# Substitutions in a minibinder against ComK

The target was competence protein ComK from Traorella.

Target sequence: MSMTHIFMIMGNENGCEIIYTQNHEVKIMKSKCRVNKMVYQMAHAYYRPVLPTLKLIKKIHGYSQKVPVLIEYDRLLLFPTISMKDPSCCWINYYCVADIKGNKEKTTIFFGEYSIVQKKYTQCWSCVLPIDKRVIRKQLQRCHEIHSQFRKDRIIELVEKEIHSKINV

Starting minibinder: MRRVPVELDFEGFSREEIQDQLTIFAQLLGRDDVLFEYLDERDGRAYLFDPRTGEATLLSPASYDELIGVVFILVPDD

Modelled complex:
Amino acid sequence: MSMTHIFMIMGNENGCEIIYTQNHEVKIMKSKCRVNKMVYQMAHAYYRPVLPTLKLIKKIHGYSQKVPVLIEYDRLLLFPTISMKDPSCCWINYYCVADIKGNKEKTTIFFGEYSIVQKKYTQCWSCVLPIDKRVIRKQLQRCHEIHSQFRKDRIIELVEKEIHSKINV
Amino acid sequence: MRRVPVELDFEGFSREEIQDQLTIFAQLLGRDDVLFEYLDERDGRAYLFDPRTGEATLLSPASYDELIGVVFILVPDD
């Protein structure tokens, strides 16, 4: 069975690049659109409930800048590294960050896939961004808060689905 | 079906390469229930592609300008 994971969406002046894995191999898909547009196009294509949750996240947590976008719980939660309007902004998938190292001037982000068998991340790829490590750590903390809120909602949703399945059978 | 634009760069791609990329993009979205509308620049015609079957069906005349550099994702309604 093929496994695909998005590590990040890297912006540049000519568009963006989606960096992903397929069968543990790192690949790139290119677009000419700006990186923030790609993120919102993907979010729009996935679930309509994501948009109301984004409004709630801003309301509850007070995030006004560099707001993370949850597209799929446990699979795709993207946070921006700088202003979302900057064409060189990179959007990083919280669920695929195995480790970060760096300083005030740059951060190395280690991407991986979680292995249930080994109970750890299997690192596949890394990149260096000219971003203060504290900024990346703050964004990871914001993503953790978003993830934790949705964990509660996800449990409720699964219980409701199980109830509906039993009723229809 | 919701019709969602996405701008993917298929310059120089064959029809089979475009279809492979669209199949991968559906996997990146985590969906197995989407269809794609794309323009084949070689024949100037628009197609509806189903990644599950691998089949592309000719669409009725579509706006050429609308599909230049743009793929539309057809997503089931919520």
């Amino acid at each position: 069975m093929s496994m695909t994971h998005i590590f990040m969406i890297m912006g540049n002046e000519n568009g963006c690049e989606i960096i992903y894995t397929q069968n543990h191999e790192v690949k790139i898909m290119k677009s000419k659109c700006r990186v923030n547009k790609m993120v919102y196009q993907m979010a729009h294509a996935y679930y309509r409930p994501v948009l109301p949750t984004l409004k709630l996240i801003k309301k509850i947590h007070g995030y006004s800048q560099k707001v993370p976008v949850l597209i799929e719980y446990d699979r795709l939660l993207l946070f921006p590294t700088i202003s979302m309007k900057d064409p060189s902004c990179c959007w990083i998938n919280y669920y695929c960050v195995a480790d970060i190292k760096g300083n005030k001037e740059k951060t190395t982000i280690f991407f991986g896939e979680y292995s249930i068998v080994q109970k750890k991340y299997t690192q596949c790829w890394s990149c260096v961004l000219p971003i203060d490590k504290r900024v990346i750590r703050k964004q990871l903390q914001r993503c953790h808060e978003i993830h934790s809120q949705f964990r509660k909602d996800r449990i409720i949703e699964l219980v409701e689905k199980e109830i509906h399945s039993k009723i229809n059978v | 079906m919701r019709r969602v634009p996405v701008e993917l760069d298929f310059e120089g791609f064959s029809r089979e390469e475009i279809q492979d990329q669209l199949t991968i993009f559906a996997q990146l979205l985590g969906r197995d229930d989407v269809l794609f509308e794309y323009l084949d620049e070689r024949d100037g015609r628009a197609y509806l592609f189903d990644p599950r079957t691998g089949e592309a069906t000719l669409l009725s005349p579509a706006s050429y300008d609308e599909l230049i550099g743009v793929v539309f994702i057809l997503v089931p309604d919520d």

All structures and binding outcomes here are in silico predictions, with outcomes taken from a model's score for the interface.

## Step 1: D9E

D9E was level with the parent sequence by the score. In a binder loop, D9 had rested against target K30 and K32 and formed a backbone hydrogen bond with K30. Glutamate kept the charge but contacted only K32, and binder R31 lost its bond to the target's Y46 backbone. These losses seemed tolerable, but D9 was retained.

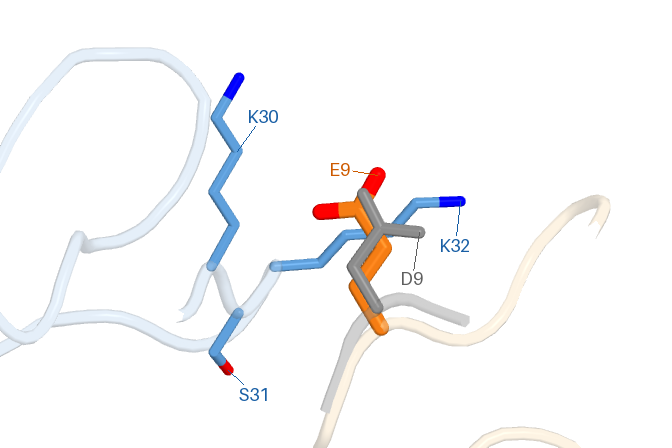
D9E beside target K30, S31 and K32, with the old side chain gray, the new one orange and target residues blue. The close-ups each come from a single predicted structure, whose polar contacts are dashed; the discussion ignores those that don't recur across predictions.

## Step 2: L29S

L29S underperformed in silico. L29, in the binder's first helix, had packed against target M42 and A45. The variant could not be placed confidently, perhaps because a small, polar serine could not cover that nonpolar surface.

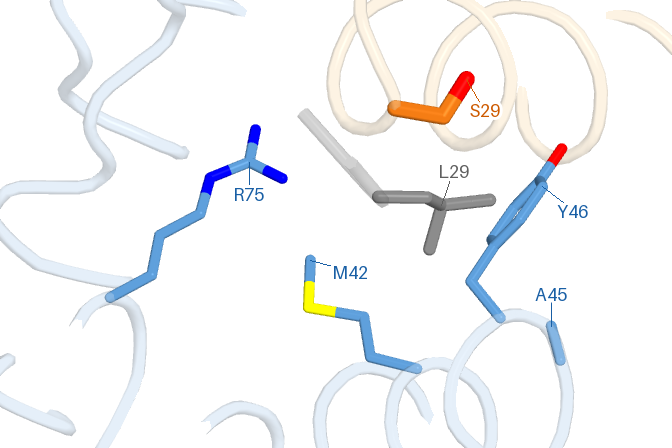
L29S with target M42, A45 and Y46.

## Step 3: L28V

The calculation disfavored L28V. The helical leucine had contacted target T4, I6, Y20 and M29, with a backbone hydrogen bond to R75. Valine left the binding geometry uncertain. Although hydrophobic, it is shorter and less suited to helices, so reach and shape probably mattered.

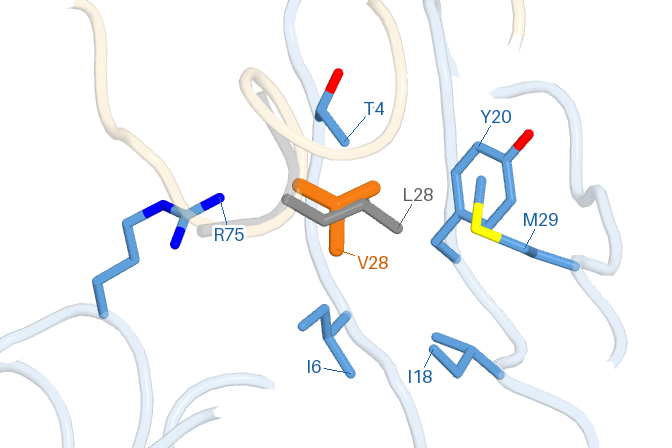
L28V among target T4, I6, Y20, M29 and R75.

## Step 4: E7D

E7D made little difference to the prediction. On the binder's first strand, aspartate preserved glutamate's salt bridge with target K37, packing on C33 and backbone hydrogen bond to S31. It added a backbone bond to target Q41, while binder D9 lost contact with target K30. Either acid apparently served, and E7 stayed.

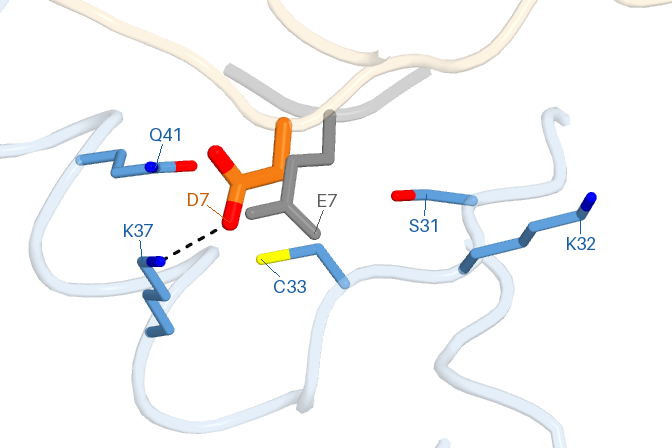
E7D near target S31, C33, K37 and Q41.

## Step 5: L29H

L29H came out far behind in the prediction, with no reliable placement. Histidine has more bulk than serine, but its flat, polar ring was probably a poor replacement for leucine against target M42 and A45.

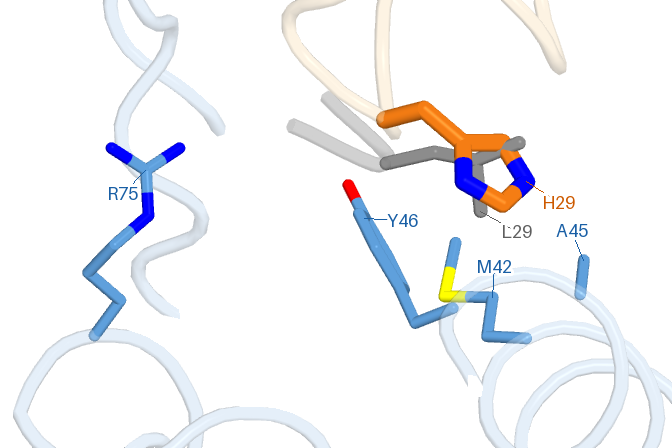
L29H facing target M42, A45 and Y46.

## Step 6: L8R

L8R was inferior by the score. The loop leucine had lain against target M29, and the model found no dependable arrangement with arginine. A positive charge may have been unwelcome beside that methionine and the neighboring target K30.

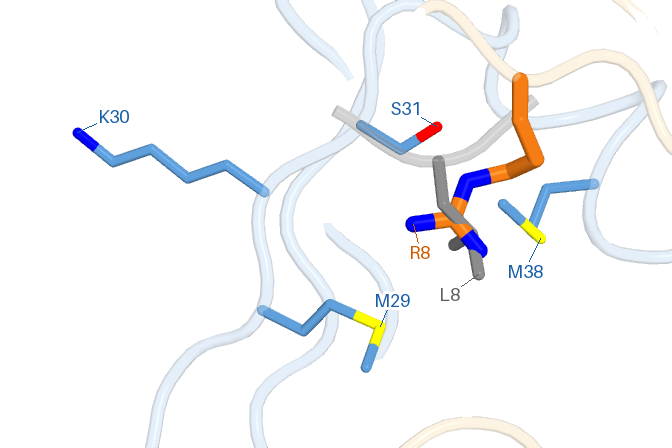
L8R near target M29, K30 and S31.

## Step 7: I73Q

I73Q underperformed the parent sequence in silico and left the complex uncertain. I73, on the binder's fifth strand, had only grazed target A45, so its contacts hardly explained the loss. Isoleucine may instead have supported the binder's own fold.

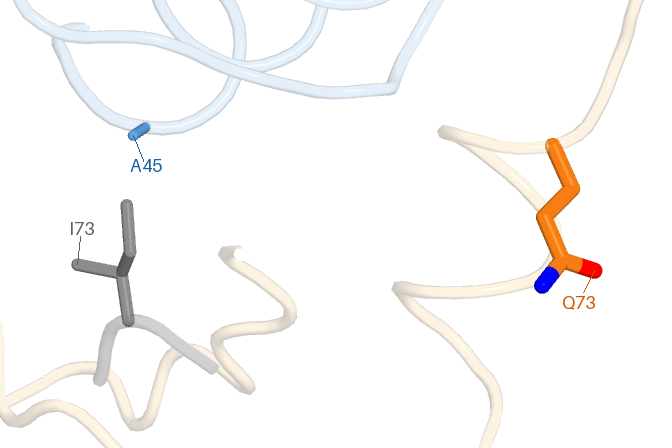
I73Q, overlaid on the earlier design's pose, with target A45.

## Step 8: L29A

The calculation strongly disfavored L29A, which also lacked a trustworthy pose. Alanine is nonpolar and suits helices, but was presumably too short to span target M42 and A45. With serine and histidine, this suggested a need for both leucine's size and its hydrophobicity, though it did not explain why alanine fared worse than serine.

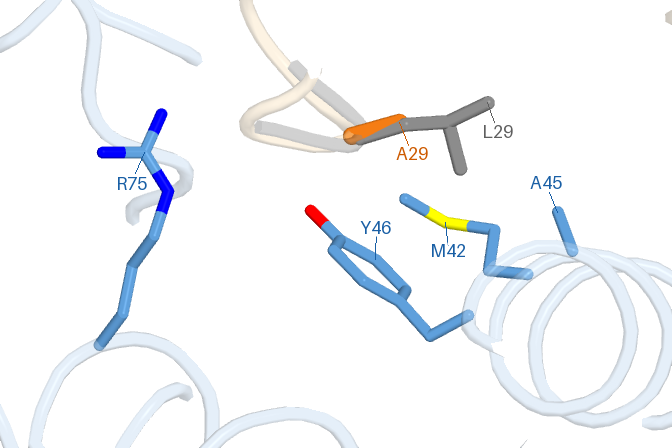
L29A opposite target M42, A45 and Y46.

## Step 9: F25H

F25H was far inferior by the score. From the binder's first helix, phenylalanine had packed against target M29 and M38, whose flexible side chains suit a nonpolar ring. Histidine gave no convincing complex, suggesting that a smaller, polar ring could not do the same work.

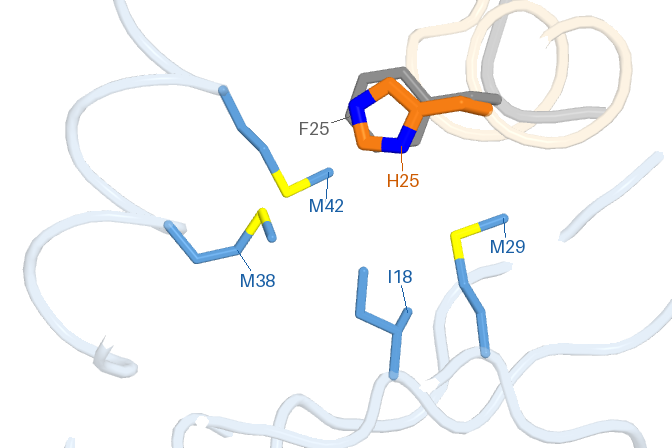
F25H with target I18, M29, M38 and M42.

## Step 10: V75W

V75W came out behind in the prediction. Valine, on the binder's fifth strand, had sat against target A45. The tryptophan variant had no well-defined placement, possibly because its large ring crowded this close approach to the target's helix.

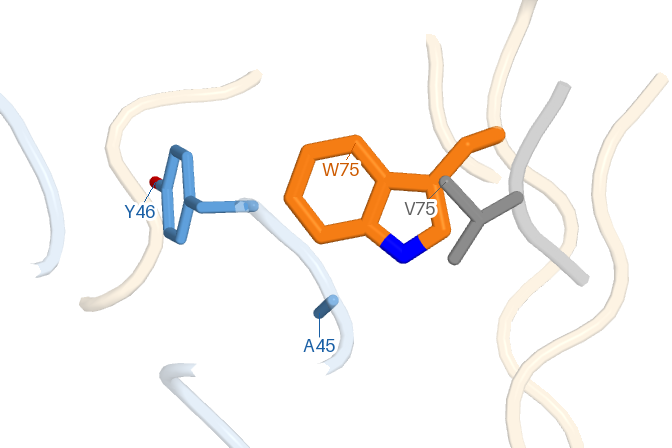
V75W beside target A45 and Y46.

## Step 11: I24T

I24T outperformed the parent sequence by a wide margin in silico. Isoleucine, in the binder's first helix, had packed against target Y20 and M29. Threonine kept those contacts and added a hydrogen bond to target Q22. Its methyl and hydroxyl groups seemed to fit a site where nonpolar surface met a polar amide. This variant became the parent sequence.

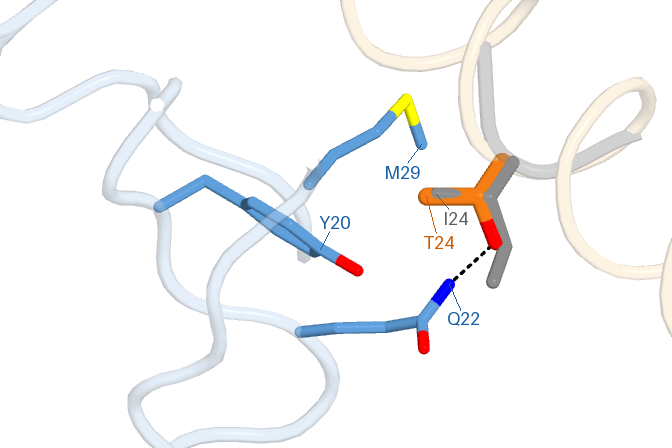
I24T with target Y20, Q22 and M29.

## Step 12: R31K

Against the new parent sequence, R31K was disfavored by the calculation. R31, in the loop after the binder's first helix, had hydrogen-bonded to the backbone of target Y46 and packed against Y46 and R48, despite the latter's like charge. Lysine kept only the packing on Y46, so positive charge alone appeared insufficient.

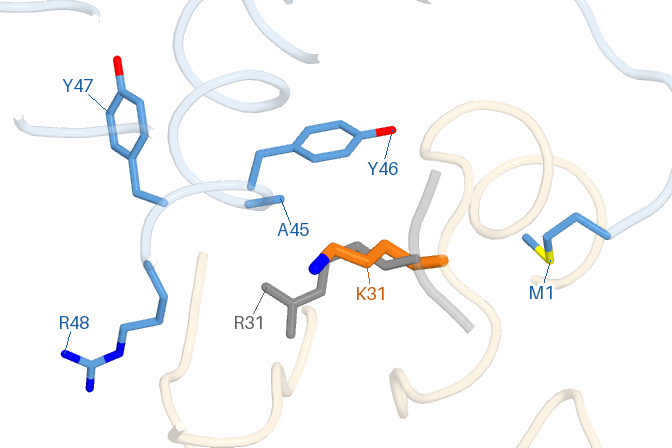
R31K near target Y46, Y47 and R48.

## Step 13: R31M

R31M fell far behind in the prediction. Methionine packed against target A45 and Y46 but could not replace arginine's hydrogen bond. Binder L29 also lost its packing on target A45 and its backbone bond to target R75, while binder Q27 gained a backbone bond to R75. Nonpolar contact apparently did not compensate for losing arginine's polar tip.

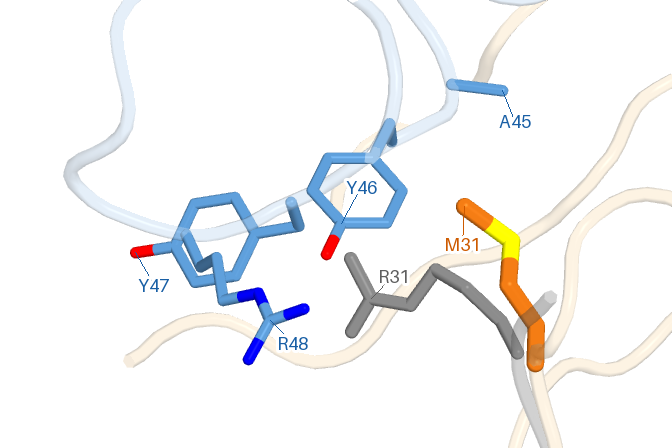
R31M with target A45, Y46 and R48.

## Step 14: R31E

R31E underperformed badly in silico, and its position on the target was unresolved. Glutamate might have paired with target R48, but it cannot donate a hydrogen bond to a backbone carbonyl. Together, the substitutions here pointed to arginine's reach and hydrogen-bond donors as more important than avoiding like charges.

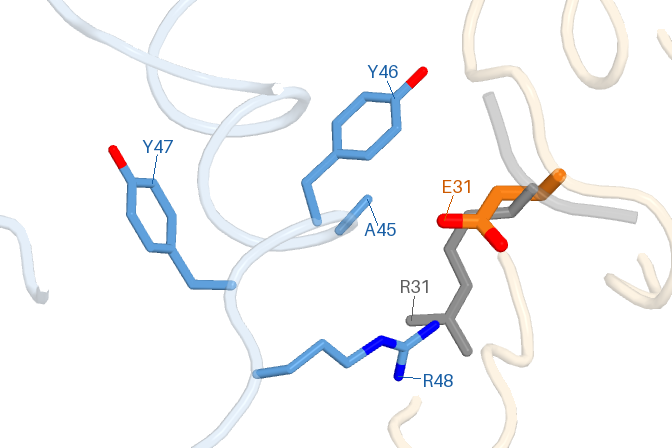
R31E beside target A45, Y46 and R48.

## Step 15: E11D

E11D was inferior by the score. In the parent sequence, this loop glutamate only brushed target K32, and the shorter aspartate made no persistent contact with the target. Reach may have mattered, although so marginal a contact offered a weak explanation.

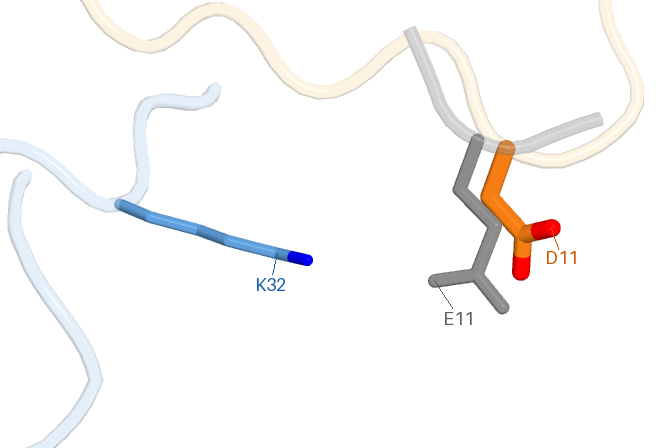
E11D with target K32.

## Step 16: L28K

L28K was heavily disfavored by the calculation and could not be docked with confidence. Lysine would have brought charge to the largely nonpolar patch of target T4, I6, Y20 and M29, close to positive R75. As with valine, the result suggested a site suited to a leucine-sized hydrophobe.

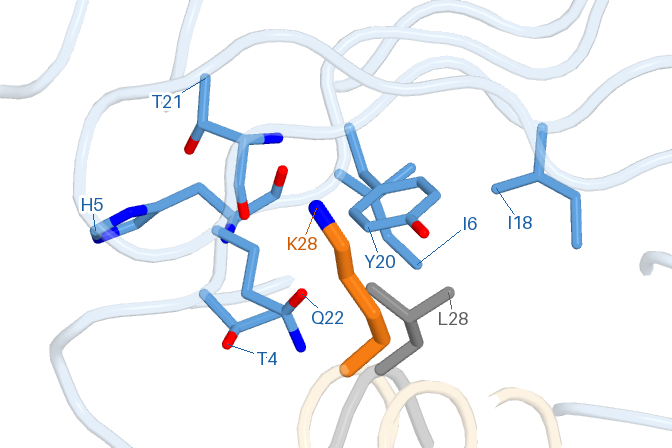
L28K, overlaid on the earlier design's pose, near target T4, I6, I18 and Y20.

## Step 17: Q21I

Q21I came out well behind in the prediction, with an uncertain binding mode. Glutamine, in the binder's first helix, had made only glancing contact with target M29. That contact did not account for so large a loss, though a β-branched side chain may have disturbed the helix.

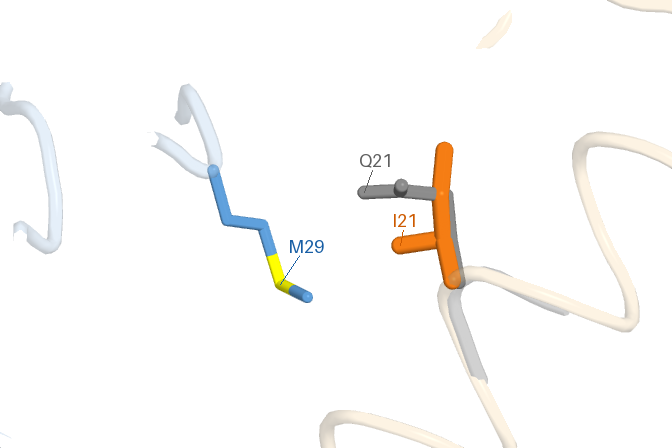
Q21I, overlaid on the earlier design's pose, with target M29.

## Step 18: L8F

L8F was superior by the score. Phenylalanine kept leucine's contact with target M29 and extended to S31. Nearby, binder R2, V4 and V6 gained packing on target R48, Q41 and C33, respectively. Binder D9 lost its backbone bond with target K30, and binder L29 its contact with target A45. Given the arginine result, added bulk seemed useful here when it was nonpolar. The substitution was kept.

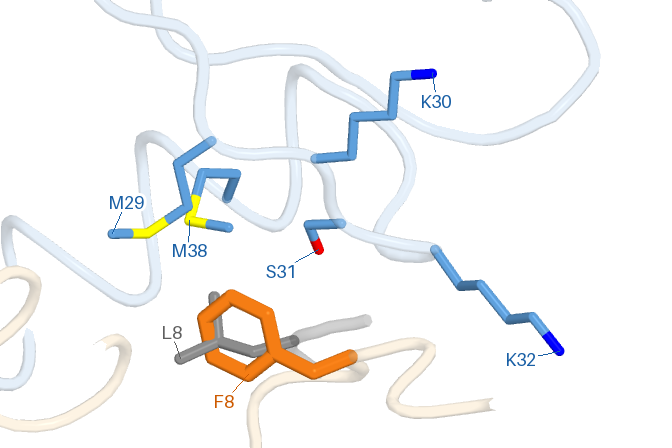
L8F against target M29, S31 and M38.

## The design with I24T + L8F

The best design carried I24T + L8F. It came out far ahead of the starting minibinder in the prediction, and its interface was modelled with confidence.

Final sequence: MRRVPVEFDFEGFSREEIQDQLTTFAQLLGRDDVLFEYLDERDGRAYLFDPRTGEATLLSPASYDELIGVVFILVPDD

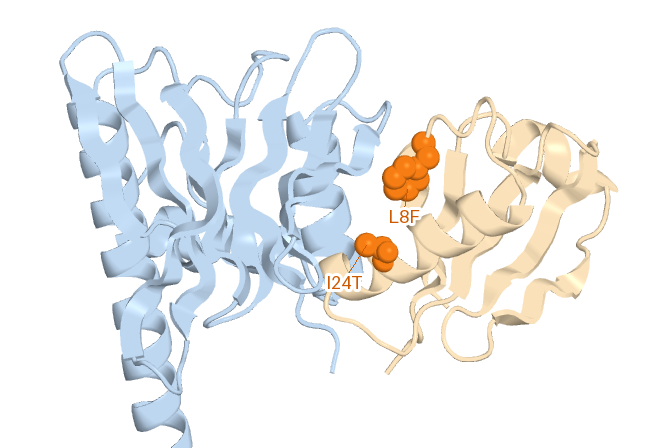
The final complex, with the target pale blue, the binder pale orange and the side chains changed by I24T + L8F as orange spheres.

## What the target wants from a binder

The predictions favored a hydrophobic center on the binder's first helix: F25 against target M29 and M38, L28 against target I6, Y20 and M29, and L29 against target M42. An aromatic ring at binder position 8 extended this coverage to target S31.

Around that center, they favored specific hydrogen bonds, from threonine at binder position 24 to target Q22 and from arginine at binder position 31 to the target backbone at A45 and Y46. The binder's first strand added backbone bonds and an acid at position 7 that paired with target K37. Aspartate and glutamate served about equally at binder positions 7 and 9.

The calculations argued against smaller, polar or charged replacements for binder F25, L28 and L29, arginine at position 8, tryptophan at position 75, and the loss of R31. They also favored keeping binder E11, Q21 and I73, even though these had touched the target only lightly.